Stepwise changes to an antibody Fv against NLRC4

The target was isoform 4 of NLR family CARD domain-containing protein 4 (NLRC4).

Target sequence: MNFIKDNSRALIQRMGMTVIKQITDDLFVWNVLNREEVNIICCEKVEQDAARGIIHMILKKGSESCNLFLKSLKEWNYPLFQDLNGQSLLTA

Starting Fv, with the heavy and light chains each numbered sequentially: VH: EVQLLESGGGVVQPGGSLRLSCAASGFTFDNKLMNWVRQAPGRGLEWVSAITVLHSHTYYADSVKGRFTISRDNSKNTLYLQMNSLRAEDTAVYYCAKTEVRQLGGLYTIYFAYWGQGTLVTVSS VL: DIVMTQSPLSLPVTPGEPASISCRSSQSYDEYLAGDGLDWYLQKPGQSPQLLIYLASNRYSGVPDRFSGSGSGTDFTLKISRVEAEDVGVYYCMQIDHPRATFGQGTRLEIK

Structure prediction before any mutation:
């Protein structure tokens, strides 16, 4: 949870709509998001608003959902995951 | 109750193509992750490909990436695998597999709960 | 890529005796990351694989009590407390790092 909170601005700016769709598909498969929640996120025309939507929902759903989000981000946008994870290690 | 039936296997020359089908019944097909897993004769199991639901995102093993295409038709409850540029090492029984997701103690897990009976693909000169 | 290593690869057993199969993962199992899991599958002769154990230690529905799984980190074990004739087949461990699944080589269990 703290990793996502601490990096939310970078996530919003850098995820991209294609990655958001890939992640919501994974989260739907894992039963973290239902079909309506995915539609709410993926109906946003501005990708930053979709990114805010997914981040808000996973933070409300708890640490397990956040870990699933990070696992999916690692698969679909490894450079971003690696940058944020490496940045976190440097500040720890 | 859950049934998965693969078809479309056969003998094909190297460089050839085949299309496999998996007919599904007994569950809600259009909200499940579906997979192909193969087993070469006398060998172990190898995961091949998966397809998600809402946006039909696809995943491939490195050994088949660029040559195989997984797809689904939710109106027909059918999973497909288009296999192009076939090689001898693609010779295997191909299984269709359905996942289940469980939440235990706050952890989510995915496993292959149901498997079809398989269809044999033979790639030989 | 995850590599799953099983031991032994061939396991002859006298009916009624216990059996133990080991599986080692090249990556540490992280029980806090969702989608990760260590499963055990049985493929009986001429049949498709069937799930026995999921998340290292949980028996799937309909699996007899004589099957149990244990382990964590990189080392996992499937135990059969008393082998029966219908237990003959090849046992596979599998680790899923969603979306990818990796199977061990298999352990062929035979009746002596």

All structures and outcomes were computed rather than measured, with each effect judged by comparing predicted interfaces.

1. The first step tried heavy Leu33 to Val; predicted binding dropped sharply. In the parent, here the starting design, this CDR-H1 leucine rested against target Val29. The variant could not be placed reliably on the target. Valine is also hydrophobic but is shorter, so it may have failed to reach that partner. Leucine stayed.

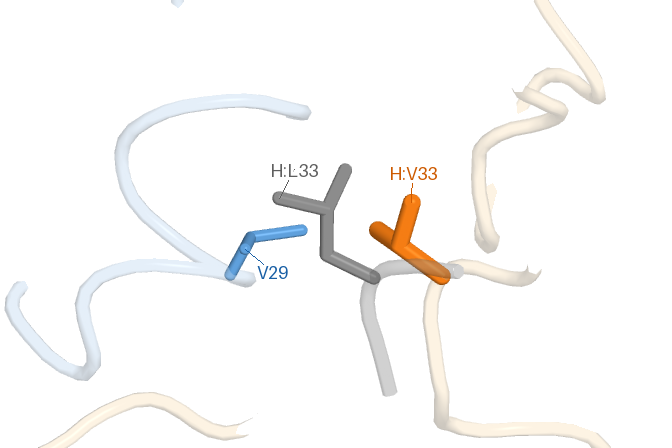
Heavy Leu33 to Val beside target Val29, with the old side chain in gray, the new one in orange and the target residue in blue. These views use one predicted model apiece and draw its polar contacts as dashes; the discussion ignores those that don't recur across predictions.

2. Heavy Tyr59 to Leu probably left the Fv binding far less tightly, as modelled. The CDR-H2 tyrosine had hydrogen-bonded to target Asp26 and Trp76 and lain against target Glu75 and Trp76. Leucine has neither a hydroxyl nor a ring, which may be why no dependable complex emerged. The change was discarded.

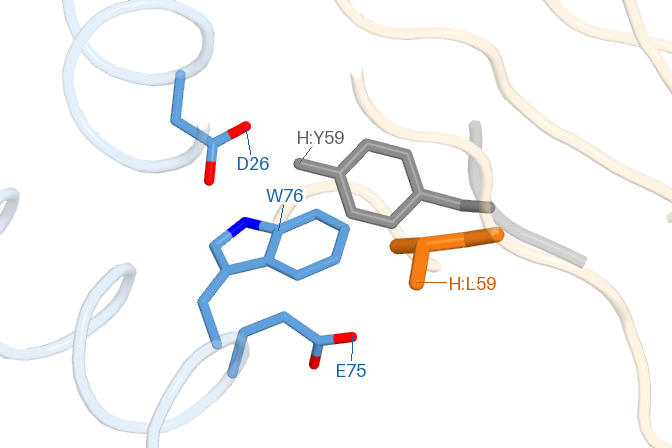
Heavy Tyr59 to Leu, overlaid on the parent's pose, with target Asp26, Glu75 and Trp76.

3. Heavy Asn31 to Asp, heavy Val53 to Arg and light Leu33 to Val together amounted to a large downgrade in predicted binding. Both heavy residues had touched target Phe28, and the light leucine had touched target Asn67. The variant's position was uncertain. A long, charged arginine beside an aromatic ring was one plausible culprit, but the three changes were not separated, and none was kept.

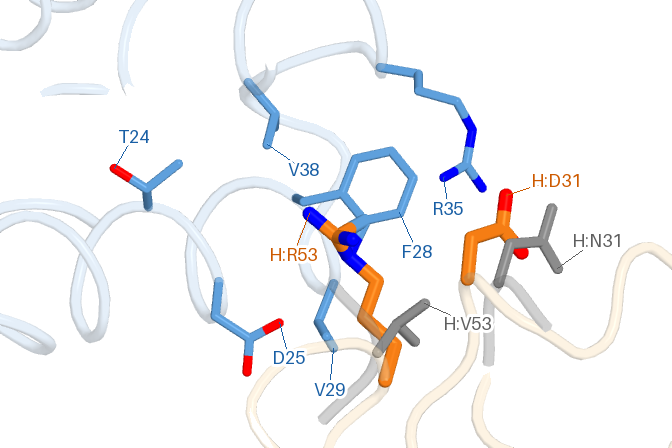
Heavy Val53 to Arg and heavy Asn31 to Asp near target Asp25, Phe28, Val29 and Arg35.

4. Bearing light Pro99 to Leu, the Fv was predicted to bind more strongly. The CDR-L3 proline had sat against target Glu75, whereas leucine reached target Trp30, whose broad ring probably suited a longer hydrophobic side chain. Elsewhere, light His98 picked up target Glu75, heavy Asn31 traded target Phe28 for a hydrogen bond to target Arg35, and heavy Ser56 lost its backbone bond to target Asp25. This variant became the parent.

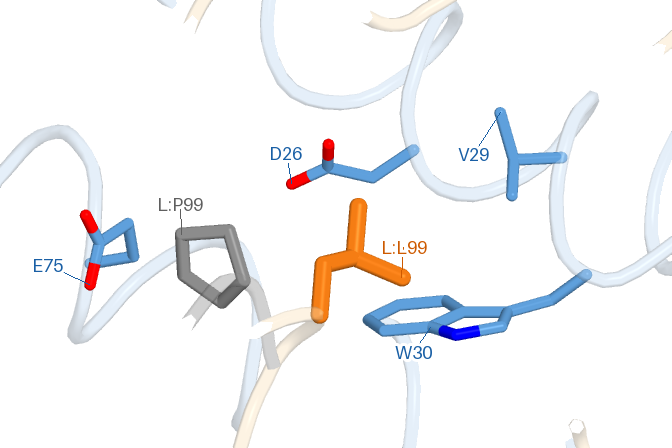
Light Pro99 to Leu among target Asp26, Val29, Trp30 and Glu75.

5. This step tried heavy Ser56 to Asp; binding held about steady, per the model. Both residues only grazed target Asp25 from CDR-H2, so the added negative charge apparently had little to act on. The parent kept its serine.

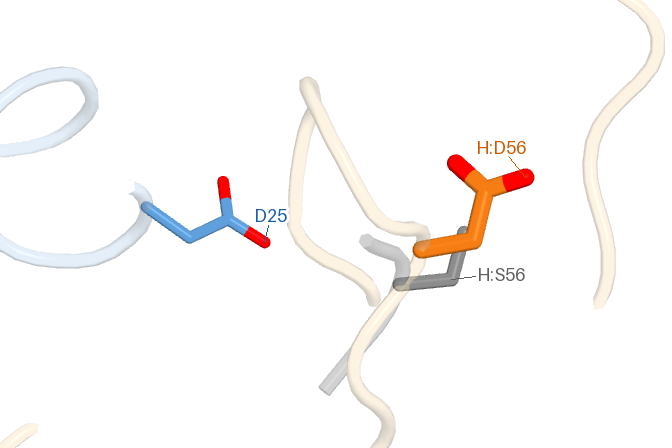
Heavy Ser56 to Asp next to target Asp25.

6. Heavy Thr52 to Trp was predicted to leave the Fv binding much less tightly. This CDR-H2 threonine had hydrogen-bonded to target Asp25 and fitted against both it and target Val29. The variant gave no trustworthy binding arrangement. Tryptophan was probably too bulky for the space, and it also removed the hydroxyl. Threonine was retained.

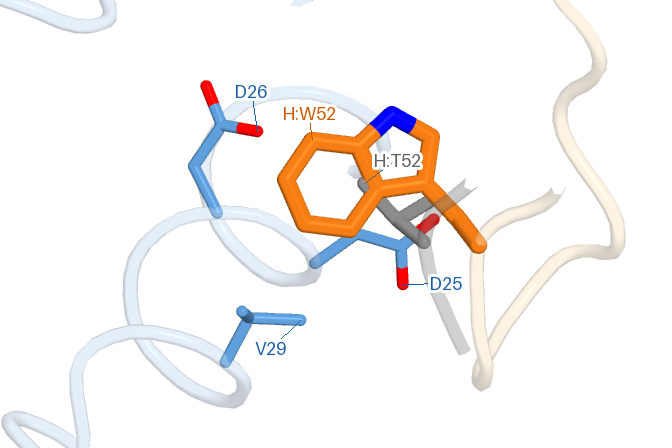
Heavy Thr52 to Trp with target Asp25, Asp26 and Val29.

7. Heavy Val101 to Leu counted as a downgrade to modelled binding. Either residue at this CDR-H3 position met target Trp30 and Asn31, and CDR-H2 even gained contacts with target Asp25 and Arg35. The contacts therefore did not explain the loss, though the longer side chain may have fitted less comfortably. The parent was unchanged.

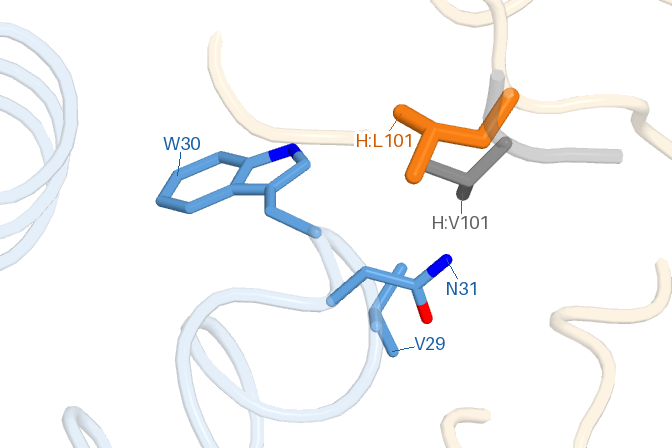
Heavy Val101 to Leu beside target Val29, Trp30 and Asn31.

8. With heavy Leu33 to Trp, light Tyr29 to Asn and light Asp97 to Trp, the Fv was expected to bind far less strongly, and it could not be positioned with confidence. Heavy Leu33 had met target Val29, light Asp97 had formed a salt bridge with target Lys71, and light Tyr29 had no consistent partner. Crowding by either tryptophan or loss of the charge pair could have been responsible. All three changes were dropped.

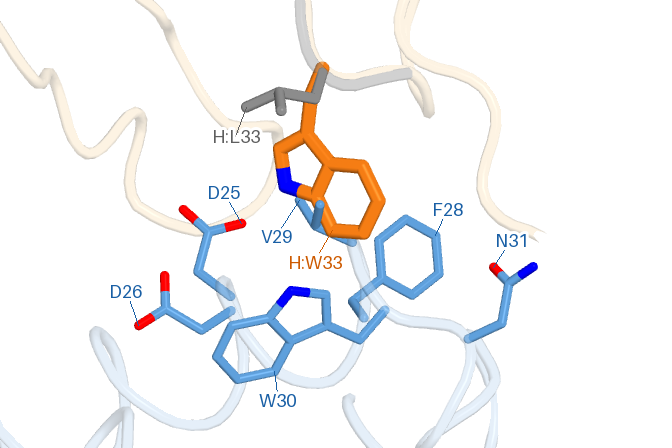
Heavy Leu33 to Trp, overlaid on the parent's pose, near target Asp25, Phe28, Val29 and Trp30.

9. This step tried heavy Val101 to Ala with light His98 to Phe; predicted binding rose. Alanine still touched target Trp30 and Asn31 and added a backbone hydrogen bond to the latter. In CDR-L3, phenylalanine gave up histidine's hydrogen bonds to target Asp26 and the target Lys71 backbone, along with its contact with target Glu75. It stayed against target Asp26, Trp30, Lys71 and Ser72 and newly reached target Leu68, suggesting that the site suited a nonpolar ring. Heavy Tyr108 also gained a hydrogen bond to target Ser65, and heavy Asn31 moved from target Arg35 back to Phe28. Neither change could be credited alone, and both entered the parent.

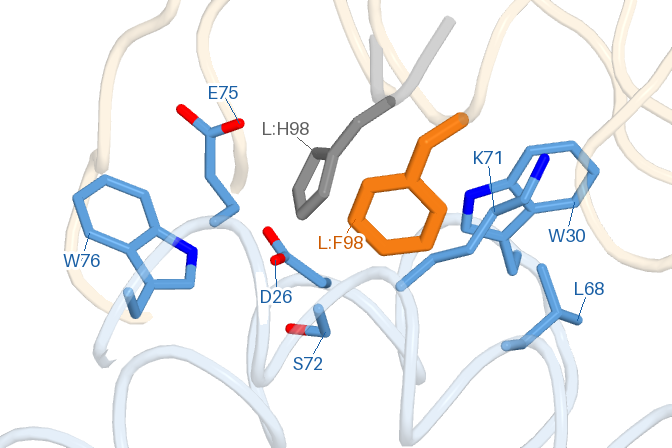
Light His98 to Phe among target Asp26, Trp30, Leu68, Lys71 and Ser72.

10. Heavy Thr109 to Phe left the Fv binding about as tightly, by prediction. Like the threonine, the larger ring only brushed target Trp30 from CDR-H3, so its extra surface seemed to go unused. Neighbouring heavy Tyr108 gained a contact with target Asn31 to no evident benefit, and the change was not kept.

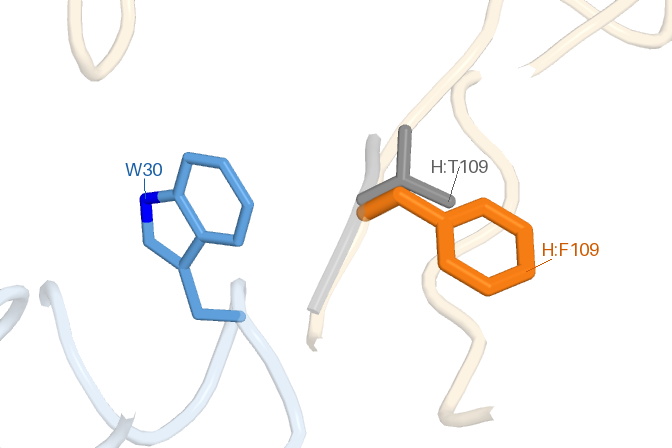
Heavy Thr109 to Phe near target Trp30.

11. Heavy His57 to Ser was an upgrade to computed binding. The CDR-H2 histidine had lain against target Gln22, Asp25 and Trp76 and hydrogen-bonded to that aspartate, while serine kept only the tryptophan contact. The lost contacts did not account for the gain; a smaller residue may simply have let the loop settle more easily. Serine was carried forward.

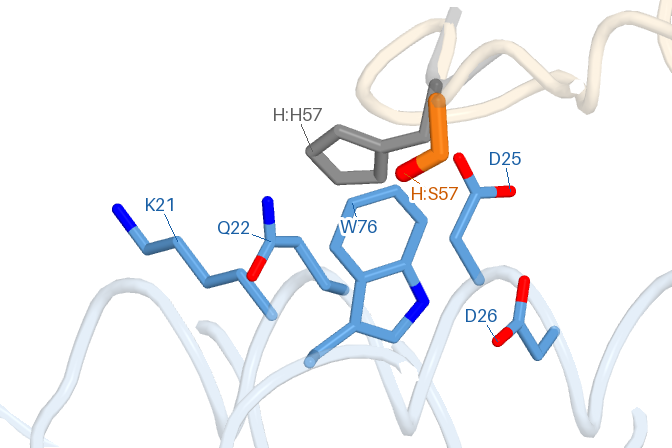
Heavy His57 to Ser with target Gln22, Asp25, Asp26 and Trp76.

12. Carrying heavy Asn31 to Asp, light Asp36 to Thr and light Ala56 to Val, the Fv bound with roughly unchanged predicted strength. The new heavy aspartate formed a salt bridge with target Arg35 in place of asparagine's contact with target Phe28. Light position 36 only skimmed target Lys71 before and after, and light position 56, in CDR-L2, made no lasting contact either way. The new charge pair brought no net gain in this combination, so the parent stood.

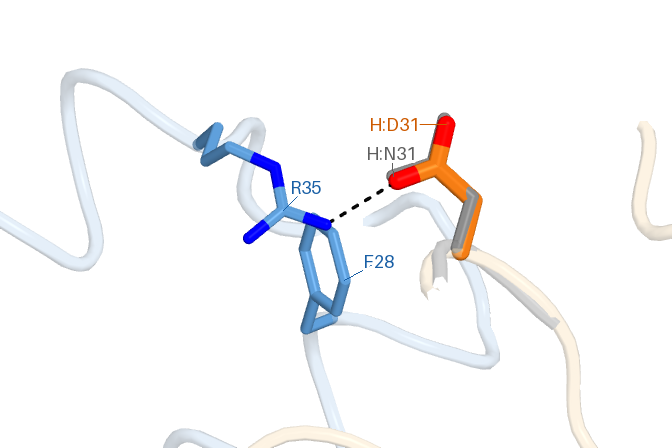
Heavy Asn31 to Asp with target Phe28 and Arg35.

13. This step tried heavy Ser56 to Glu; modelled binding held steady. By now the serine again had a backbone hydrogen bond to target Asp25, and glutamate preserved it. A main-chain bond need not depend on the side chain, which may explain the indifference. Glutamate was not adopted.

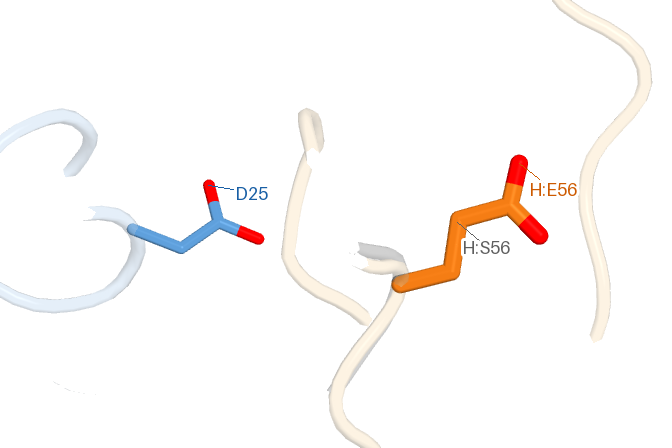
Heavy Ser56 to Glu beside target Asp25.

14. Heavy Ser56 to Phe probably left the Fv binding more tightly, according to the model. The backbone bond to target Asp25 persisted and no new contact appeared, so the cause was unclear. Since both acidic replacements had been neutral, the ring may have offered useful nonpolar surface that they lacked. Phenylalanine joined the parent.

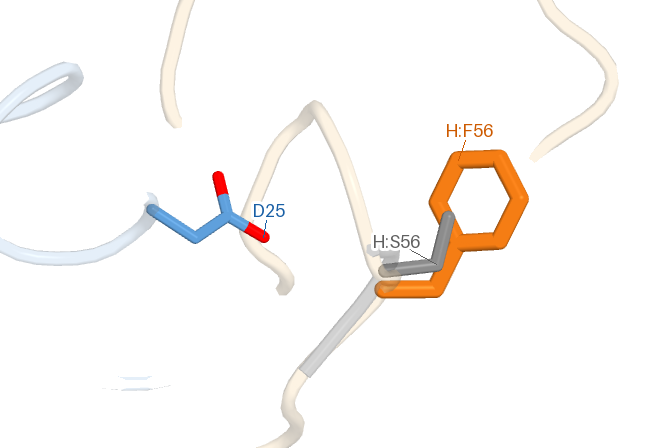
Heavy Ser56 to Phe beside target Asp25.

15. Heavy Leu54 to Ile with light Glu31 to Gly was a neutral pair for predicted binding. In CDR-H2, isoleucine reproduced leucine's backbone bond to target Asp25 and its contacts with target Asp25, Phe28 and Val38, as might be expected of so similar a side chain. Light position 31, in CDR-L1, had no regular partner in either form. Neither change was retained.

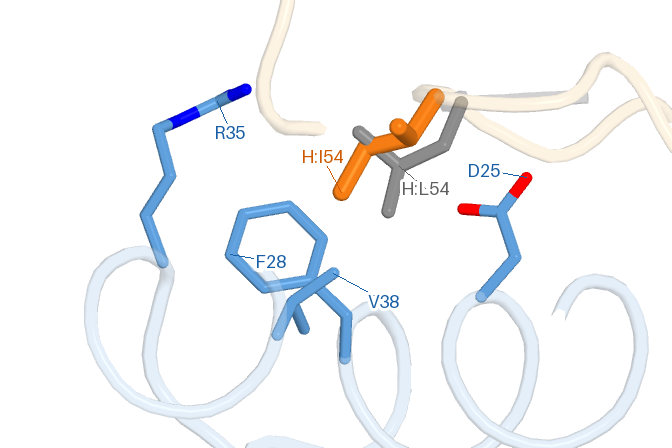
Heavy Leu54 to Ile among target Asp25, Phe28, Arg35 and Val38.

16. Bearing heavy Asn31 to Asp, heavy Val53 to Pro and heavy His55 to Gly, the Fv was predicted to bind more strongly. Aspartate lay against target Phe28, whereas the parent's asparagine had hydrogen-bonded to target Arg35. Proline lost valine's backbone bond to target Asp25 but covered target Phe28 as well as Val29. Glycine kept its backbone bond to target Asp25 while shedding histidine's packing against that residue and target Lys21. Nearby, heavy Phe56 gained target Lys21 and Gln22 and heavy Thr52 gained target Asp26, while heavy Leu54 left target Phe28 and Val38 and heavy Tyr108 eased off target Ser65. Proline and glycine may have reshaped CDR-H2 favorably, but no change was isolated. All three were carried forward.

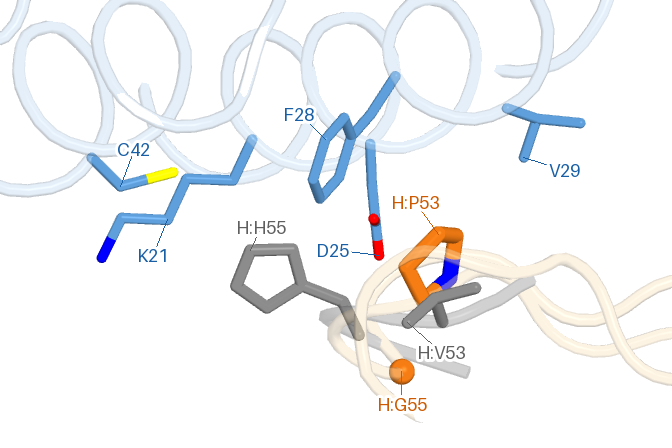
Heavy Val53 to Pro and heavy His55 to Gly with target Lys21, Asp25, Phe28 and Val29.

17. This step tried heavy Asp31 to His, heavy Gly106 to Ser and light Leu99 to Ala; computed binding stayed about level. Histidine kept the contact with target Phe28 and hydrogen-bonded to target Arg35, which lost its bond to the backbone of heavy Asp30. Heavy position 106, in CDR-H3, remained at the fringe of target Glu64. Light Leu99 had covered target Asp26, Val29 and Trp30, whereas alanine scarcely reached the tryptophan. Gains and losses may have cancelled, and the parent was kept.

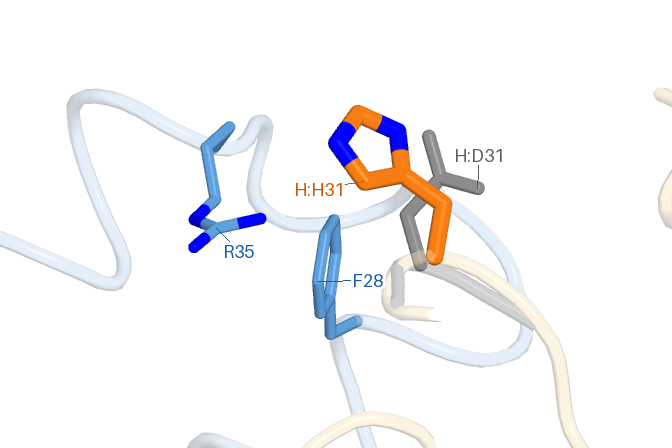
Heavy Asp31 to His with target Phe28 and Arg35.

18. Light Ala34 to Ser was expected to leave the Fv binding about as tightly. Both residues sat against target Glu64 and Leu68 from CDR-L1. Serine made side-chain and backbone hydrogen bonds to target Glu64 but lost alanine's backbone bond to target Lys71, apparently an even exchange. Alanine stayed.

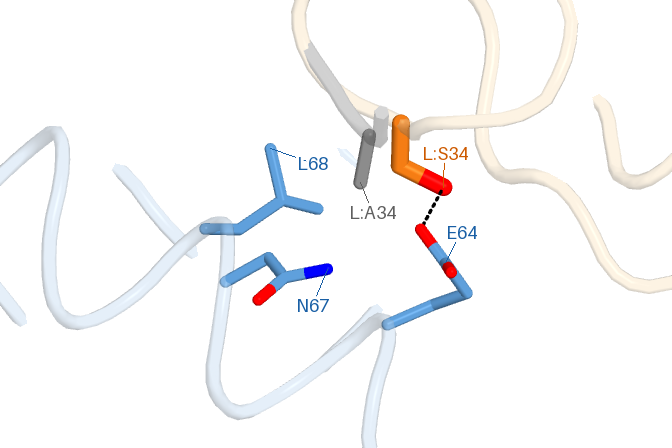
Light Ala34 to Ser near target Glu64, Asn67 and Leu68.

The best design came from step 16. It combined heavy Asn31 to Asp, Val53 to Pro, His55 to Gly, Ser56 to Phe, His57 to Ser and Val101 to Ala with light His98 to Phe and Pro99 to Leu. Its interface was modelled with confidence, and its predicted binding was far better than that of the starting Fv.

Final Fv: VH: EVQLLESGGGVVQPGGSLRLSCAASGFTFDDKLMNWVRQAPGRGLEWVSAITPLGFSTYYADSVKGRFTISRDNSKNTLYLQMNSLRAEDTAVYYCAKTEARQLGGLYTIYFAYWGQGTLVTVSS VL: DIVMTQSPLSLPVTPGEPASISCRSSQSYDEYLAGDGLDWYLQKPGQSPQLLIYLASNRYSGVPDRFSGSGSGTDFTLKISRVEAEDVGVYYCMQIDFLRATFGQGTRLEIK

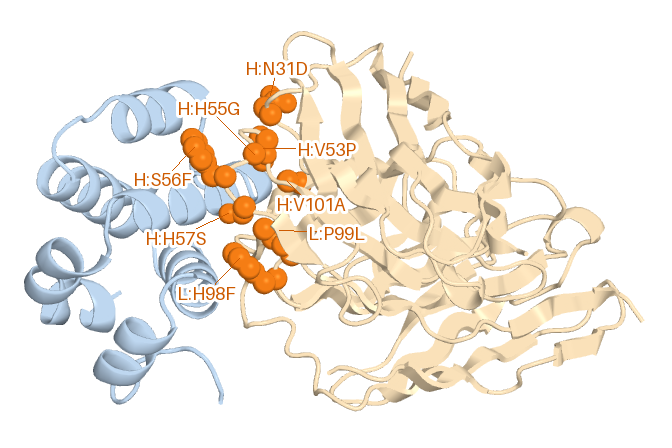
The whole final complex, with the target in pale blue, the Fv in pale orange and the side chains that differ from the start as orange spheres.

Overall, the predictions favored nonpolar cover for target Phe28, Val29, Trp30 and Leu68. Heavy Leu33 and Pro53 lay over target Val29, with the proline also on target Phe28. Heavy Ala101, Tyr108 and Ile110 and light Phe98 and Leu99 surrounded target Trp30, and the two aromatic residues also reached target Leu68.

Around that patch, the favored design supplied polar partners. Heavy Thr52 and the backbone of heavy residues 54 to 56 held target Asp25, and heavy Tyr59 hydrogen-bonded to target Asp26 and Trp76. Salt bridges joined heavy Asp30 to target Arg35, light Asp36 to target Lys71, and light Arg100 to target Glu75.

Single changes supported leucine over proline at light 99, a small serine at heavy 57 and an aromatic ring at heavy 56. Alanine at heavy 101, phenylalanine at light 98, and aspartate, proline and glycine at heavy 31, 53 and 55 were favored only within their combinations. The predictions argued against shortening heavy Leu33, replacing heavy Tyr59 with leucine, putting a bulky ring at heavy 52 or lengthening heavy 101 to leucine. An extra hydrogen bond or salt bridge did not reliably improve predicted binding, at least where another contact was given up for it.